# Side-chain requirements of a minibinder interface with EhpN

The surface that the binder covers on EhpN, a protein from Enterobacterales, is a mostly helical patch of hydrophobic side chains, bordered by an asparagine and a serine at one end and an aspartate at the other. The binder is a helical miniprotein of 92 residues.

Target sequence: MECKQKGHQVIVEEIKYMLKEMDVRMDDNFTDLGGNSIMAMIITDNLQKKYSINIELAQLLGSKIGEIELKPLGK

Starting binder sequence: PSEEEIDREIDEALESIVDVLRENNVDEELIEEFVDLVQEAKKELSKEEKKFLLTLLNEMMEVLRDKKIDYKEIINAFIRYLRKRLRKVRRQ

Backbone model:
Amino acid sequence: MECKQKGHQVIVEEIKYMLKEMDVRMDDNFTDLGGNSIMAMIITDNLQKKYSINIELAQLLGSKIGEIELKPLGK
Amino acid sequence: PSEEEIDREIDEALESIVDVLRENNVDEELIEEFVDLVQEAKKELSKEEKKFLLTLLNEMMEVLRDKKIDYKEIINAFIRYLRKRLRKVRRQ
């Protein structure tokens, strides 16, 4: 497996889908793009269910997308 | 912002959400599970955690009114989130 940025890129793709926005970048904030806490909750839930990626809801709401801490798989 | 005021606002938000869910023919069994869980959370969460719960409920109304996301998906995701949160609180 050669994916180096798979986790953050997956987050970007989930945000694009949720907001119907094609221009989502690693230095964007989800809430500045129009995201709210329920959308963030759904994204976080989908990331765990579909990709086994764990992130904190608060980080999605408050951090730049590329700065969100990705918790190890299996936690 | 007293804890009693926060609890009252949570109850009001919950009532409004339930009204919308019923108007849109969401299963009563799912609505009951949602309501029961929120009431359980009010008993177990700290004041600060309840402020965030209220934020989630208020923003849930916005997402429901927007009608872009299936209501069952919203409610089920919320239930999963809150169950995980309560499990974590209980382990303290």

Initially, binder helix 3 places F52 against target L57, gathers L56, M60 and V63 around target I38, and hydrogen-bonds to target S37 through E59. Helix 4 lays F78 and Y81 on target M41, while R80 forms a salt bridge with target D45. Target residues are labelled as such throughout, and all others belong to the binder.

Each step modifies the incumbent, the best design so far, and is judged against it. All structures and binding outcomes are computed, and none has been confirmed by experiment.

## 1. F52W+M60I

F52W+M60I appears detrimental to predicted binding. On helix 3, I60 still meets target I38, but W52 loses the phenylalanine's contact with target L57 and finds no stable replacement. The larger ring may fit poorly, although the branched isoleucine could also be responsible.

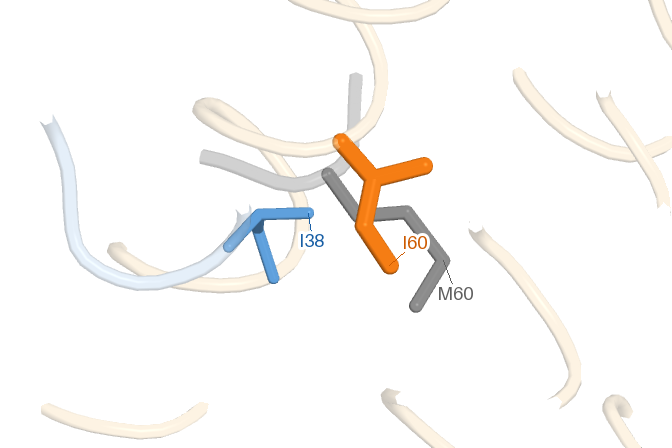
M60I beside target I38, with the old side chain in gray, the new one in orange and the target in blue. Throughout, dashed lines are the polar contacts of just the one model drawn; the description keeps to bonds found in a majority of the models.

## 2. E59D+A77L

The modelled grip of the E59D+A77L variant on the target tightens. The shorter D59 keeps both hydrogen bonds to target S37 and adds contact with target I38. On helix 4, where alanine met only target D45, L77 also reaches target M41 and I42, plausibly burying more hydrophobic surface. Either substitution may account for the gain, and both enter the incumbent.

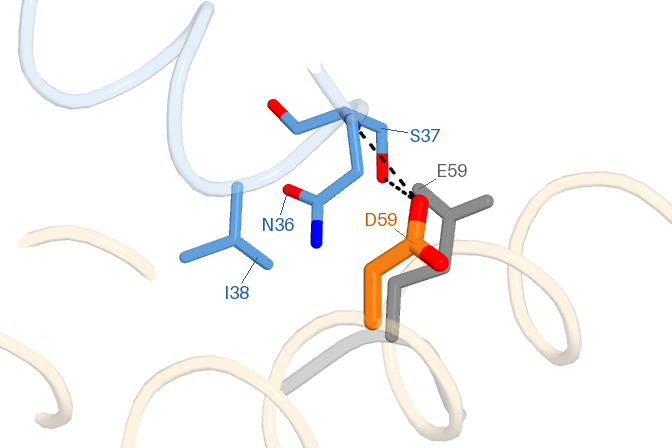
E59D with target N36, S37 and I38.

## 3. M60W+V63L

Carrying M60W+V63L, the binder is expected to attach far less firmly. Both enlarged helix 3 residues still touch target I38, but position 63 loses target M39. The binder shifts, and D59 gives up its hydrogen bond to the backbone of target S37. The added bulk probably displaces the helix.

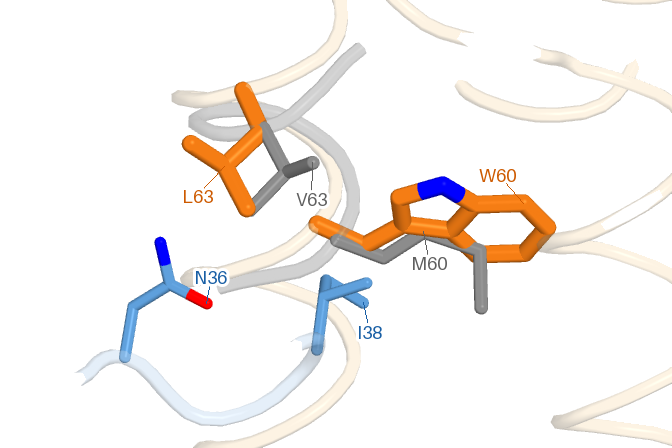
M60W+V63L near target N36 and I38, with the old binder superimposed on the new pose.

## 4. E15R+M60F+Y81H

The E15R+M60F+Y81H variant shows poorer predicted binding. Position 15, on helix 1, has no lasting target contact in either form, and F60 stays against target I38. H81 retains target M41 but loses target L57, as might be expected of a smaller, more polar ring. Its effect cannot be separated from those of its companions.

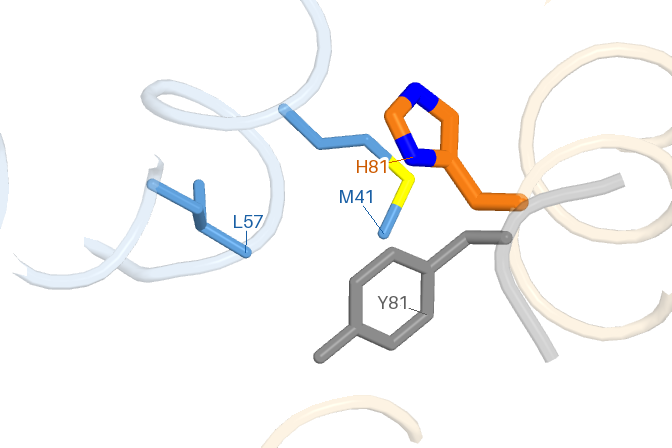
Y81H with target M41 and L57.

## 5. I69V+L77I+F78R

Once I69V+L77I+F78R is introduced, the binder is predicted to bind far more loosely. No reliable placement emerges, so the new contacts are unknown. In the incumbent, loop residue I69 only grazes target I42, whereas L77 is well packed and F78 lies at the edge of target I38 and M41. A charge beside this hydrophobic patch and altered branching at 77 are both plausible causes.

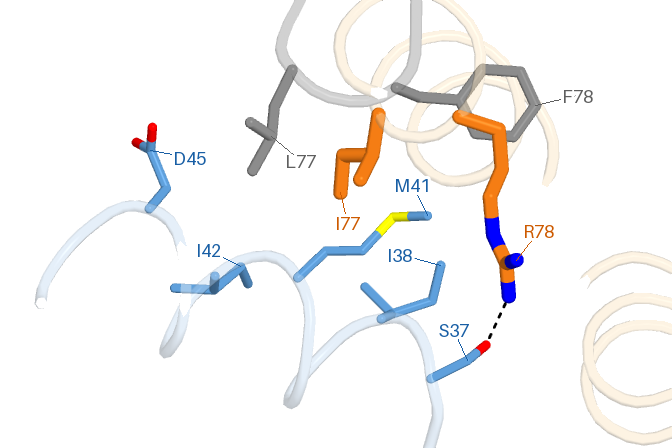
L77I+F78R with target S37, I38, M41, I42 and D45.

## 6. E62P+K67G+R80K

E62P+K67G+R80K appears beneficial to computed binding. K80 preserves the salt bridge with target D45, while P62 in helix 3 and G67 in the following loop give up hydrogen bonds to target N36 and the backbone of target M18, respectively. Elsewhere, F52 and L56 gain contact with target S37, and I69 with target I42. Proline and glycine may let the backbone settle differently, although their individual effects are unresolved. All three substitutions are carried forward.

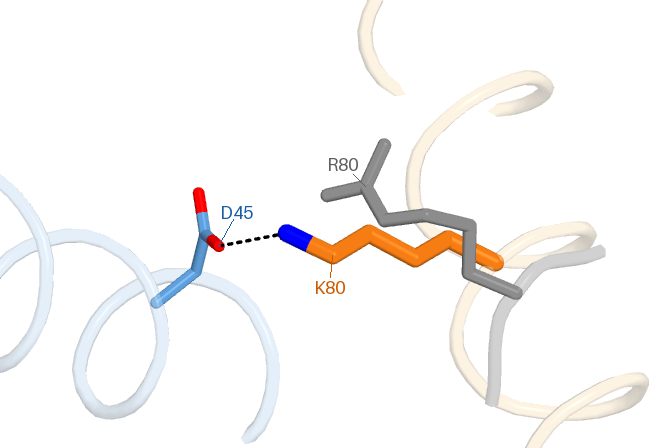
R80K beside target D45.

## 7. S16N+M60F

The predicted grip of the S16N+M60F variant loosens. Position 16, on helix 1, engages the target neither before nor after, which directs suspicion to M60F. Phenylalanine still touches target I38, but F52 loses target S37. A rigid ring may adapt to this site less readily than flexible methionine.

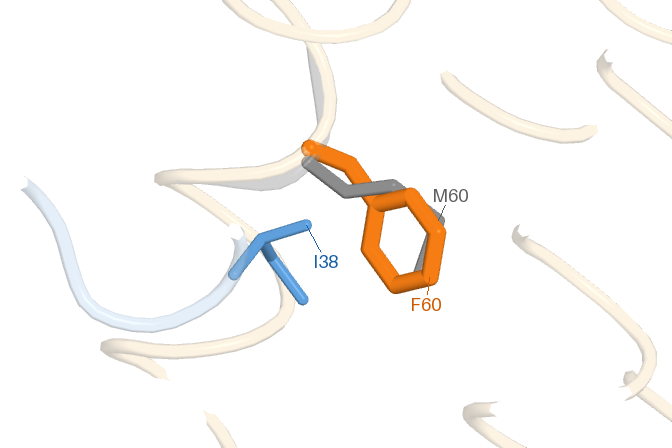
M60F beside target I38.

## 8. T55R+M60F

With T55R+M60F, the binder is expected to attach much less firmly. On helix 3, T55 only brushed target S37, whereas R55 reaches target L61. However, F60 scarcely meets target I38, D59 loses that same residue, and V63 parts from target M39. The new peripheral contact seemingly cannot offset looser central packing.

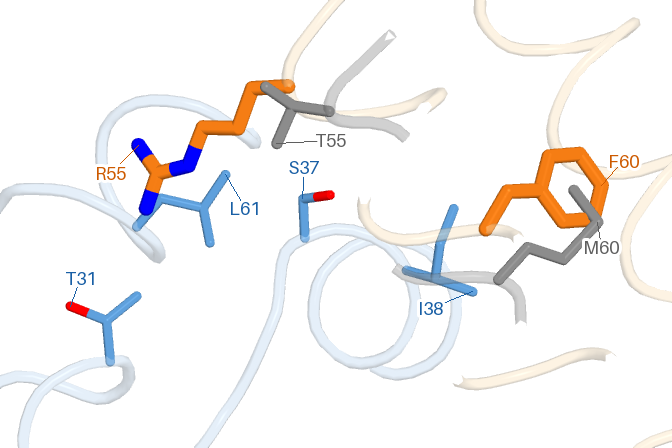
T55R+M60F with target T31, S37, I38 and L61.

## 9. L77G+F78V

The L77G+F78V variant shows poorer binding in the model. V78 rests on target M41, but glycine reduces the leucine's contacts with target M41, I42 and D45 to a marginal touch on the first. Lost hydrophobic burial is a likely explanation, and glycine may also destabilize helix 4.

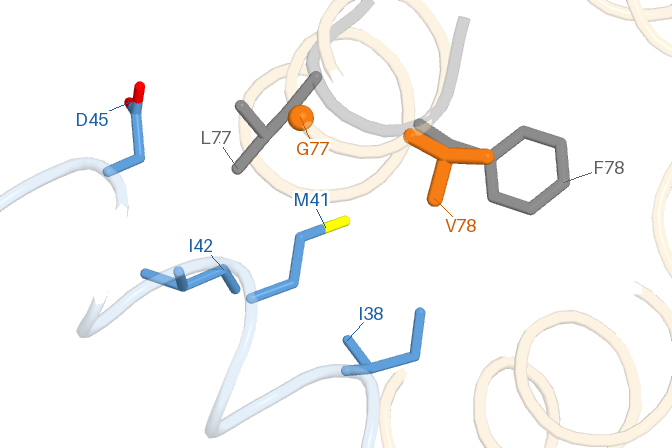
L77G+F78V with target I38, M41, I42 and D45.

## 10. M60F+F78L+R85K

Once M60F+F78L+R85K is in place, the binder is predicted to bind more loosely. L78 engages target I38 and M41 more fully than phenylalanine did, and position 85 on helix 4 remains without a stable partner. F60 again makes only glancing contact with target I38, and the D59 backbone loses its hydrogen bond to target N36. This is further indirect evidence against a ring at 60.

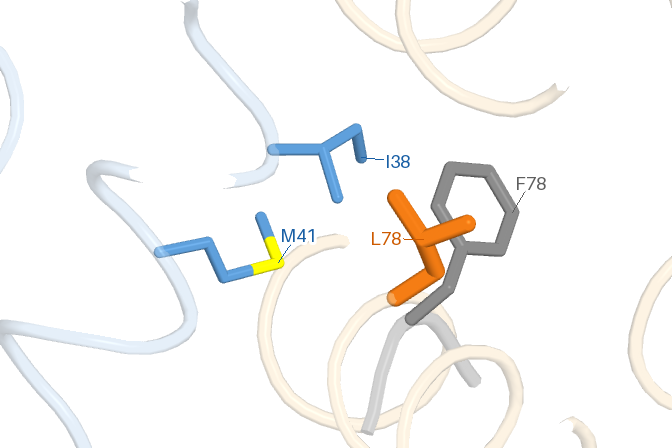
F78L with target I38 and M41.

## 11. E48A+L56I

E48A+L56I appears strongly detrimental to predicted binding. Position 48, earlier in helix 3, has no persistent target contact in either form. Residue 56 leaves target S37 and I38 for target M41, while D59 loses target I38 and its backbone hydrogen bond to target N36. Isoleucine matches leucine in size but branches nearer the backbone, which may change how the helix sits.

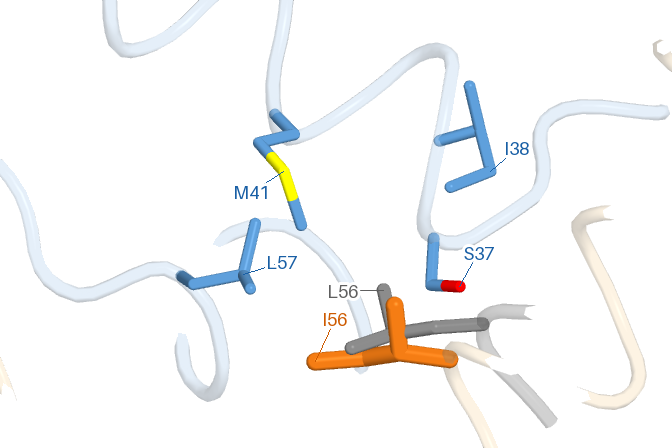
L56I with target S37, I38, M41 and L57.

## 12. L77R+Y81V

The computed grip of the L77R+Y81V variant loosens. R77 keeps target I42, forms a salt bridge with target D45 and hydrogen-bonds to target N46, but it abandons target M41 and approaches the like charge of target K49. V81, like histidine earlier, falls short of target L57. The polar gains apparently do not repay the lost hydrophobic packing.

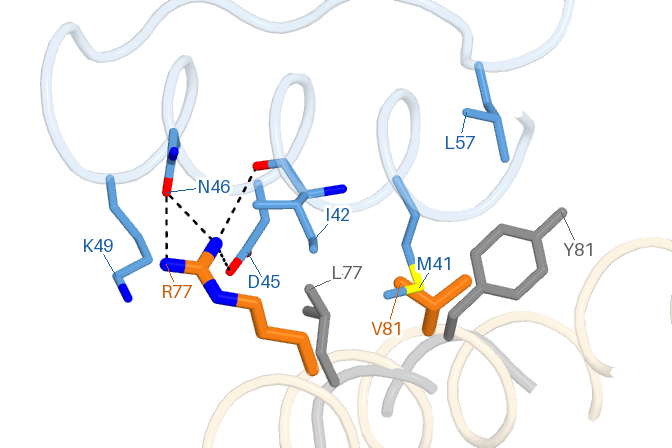
L77R+Y81V with target M41, I42, D45, N46, K49 and L57.

## 13. D59V+P62S+F78W

Carrying D59V+P62S+F78W, the binder is expected to attach far less firmly. The model yields no trustworthy complex, leaving only the old contacts to interpret. P62 and F78 touch the target lightly, whereas D59 accepts hydrogen bonds from target S37 that a valine side chain cannot. Their loss is a plausible cause, though the bulky tryptophan may contribute.

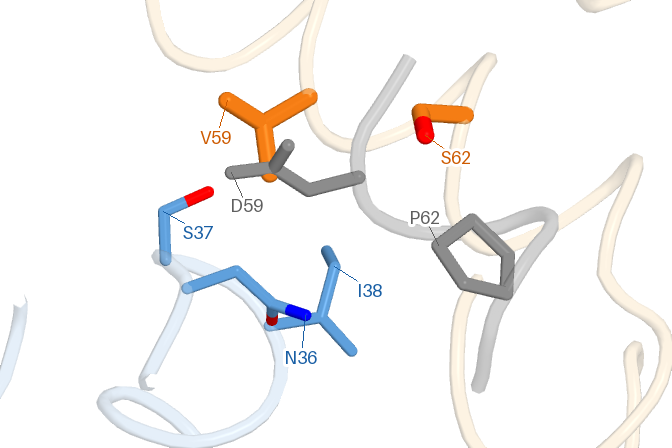
D59V+P62S with target N36, S37 and I38.

## 14. T55R+L56I

The T55R+L56I variant shows weaker predicted binding. R55 reaches target L61, and K88 gains a salt bridge with target E56. Yet I56 again trades target S37 and I38 for target M41, and D59 suffers the same losses as in step 11. The recurrence with a different companion points toward L56I.

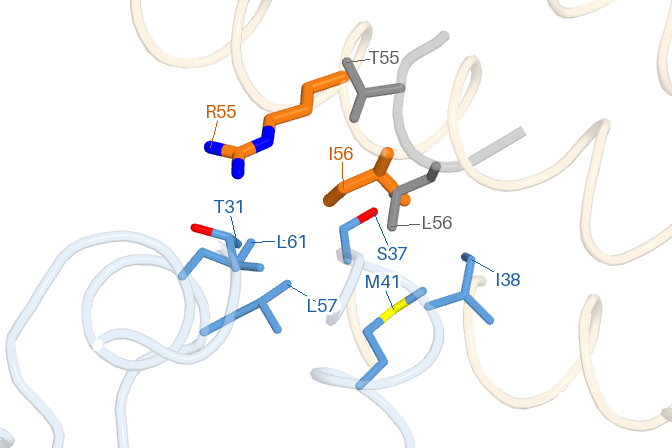
T55R+L56I with target T31, S37, I38, M41, L57 and L61.

## 15. D59A+L77V

Once D59A+L77V is introduced, the binder is predicted to hold the target much more loosely. No dependable bound arrangement is found. Alanine removes the carboxylate that engages target S37, and valine shortens the side chain spanning target M41, I42 and D45. Both interface helices probably lose an anchor at once.

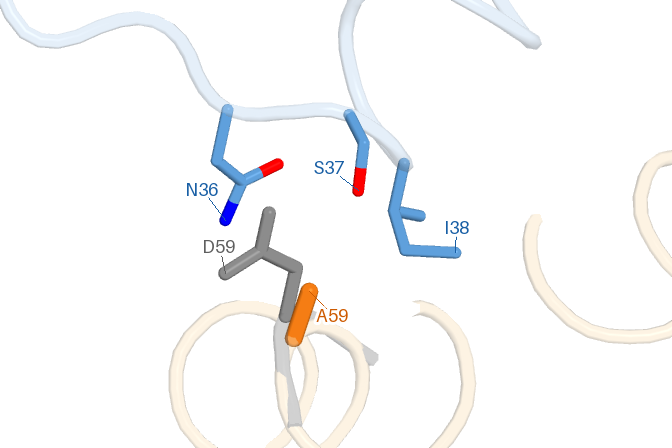
D59A with target N36, S37 and I38.

## 16. T55R+K84E

T55R+K84E appears beneficial to modelled binding. With L56 and M60 intact, R55 lies against target S37, which threonine only skimmed, although F52 loses that residue and D59 loses target I38. K84 on helix 4 bonded to target Q48 in the starting design, but has no stable contact in the incumbent, and neither does E84. The contacts do not clearly explain the gain or assign it to one substitution. Both are retained.

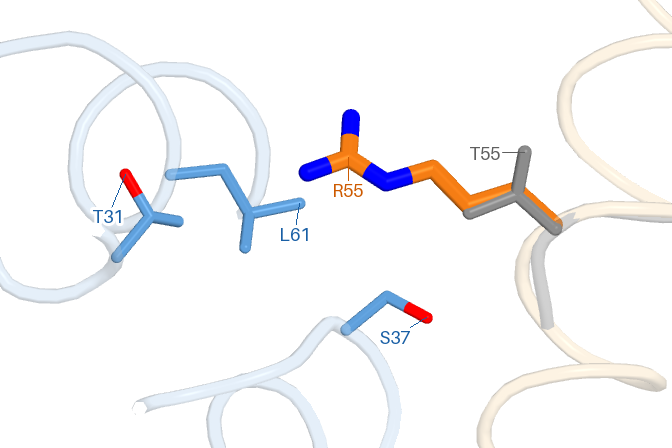
T55R with target T31, S37 and L61.

## 17. L56I+K88E

The predicted grip of the L56I+K88E variant loosens. Neither lysine nor glutamate at 88, late in helix 4, holds a lasting target contact. I56 once more moves from target S37 and I38 to target M41, the D59 backbone loses its bond to target N36, and V63 loses target M39. Branching at 56 is again the likelier cause.

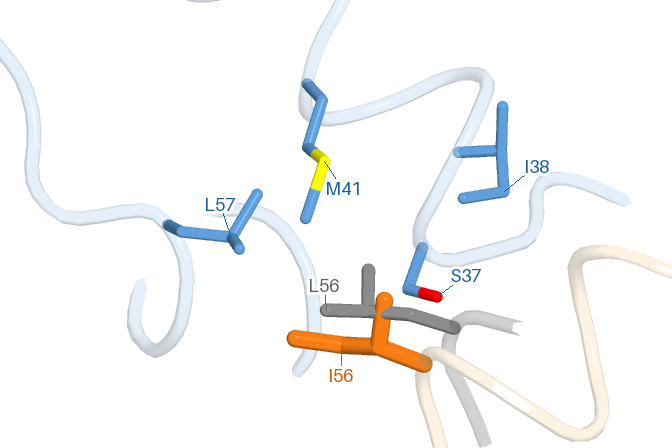
L56I with target S37, I38, M41 and L57.

## The resulting design and what EhpN asks of a binder

The best design is the incumbent from step 16, which carries T55R+E59D+E62P+K67G+A77L+R80K+K84E. Its interface is modelled with confidence, and its predicted binding is far better than that of the starting design.

Final binder sequence: PSEEEIDREIDEALESIVDVLRENNVDEELIEEFVDLVQEAKKELSKEEKKFLLRLLNDMMPVLRDGKIDYKEIINLFIKYLRERLRKVRRQ

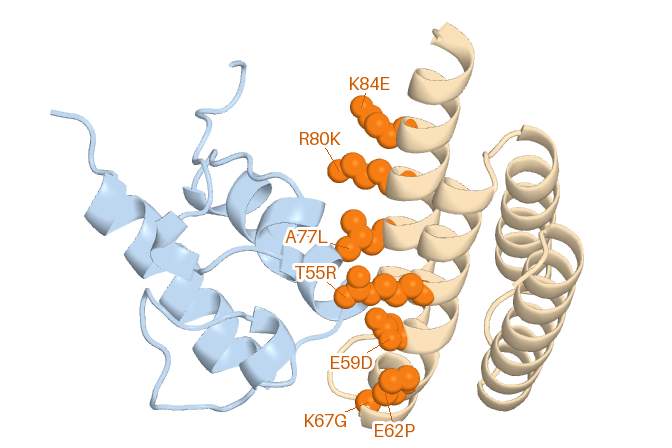
The final complex, with the target in pale blue, the binder in pale orange and the side chains that differ from the start as orange spheres.

On helix 3, the predictions favor a carboxylate at 59, aspartate in the best design, hydrogen-bonded to target S37. Around target I38 they favor leucine at 56, flexible methionine at 60 and compact valine at 63, with F52 covering target L57 and L61. Arginine at 55 accompanies a gain only where L56 and M60 are preserved.

On helix 4, they favor leucine at 77 across target M41 and I42, a positive charge at 80 opposite target D45, and a tyrosine at 81 long enough to bridge target M41 and L57.

The predictions argue against isoleucine at 56, aromatic rings at 60, nonpolar residues at 59, small, β-branched or charged residues at 77, and smaller side chains at 81. Because every step combines substitutions, these preferences are inferences, best supported where they recur. Overall, the models favor preserving the fit around target S37, I38 and M41 over adding contacts at the rim.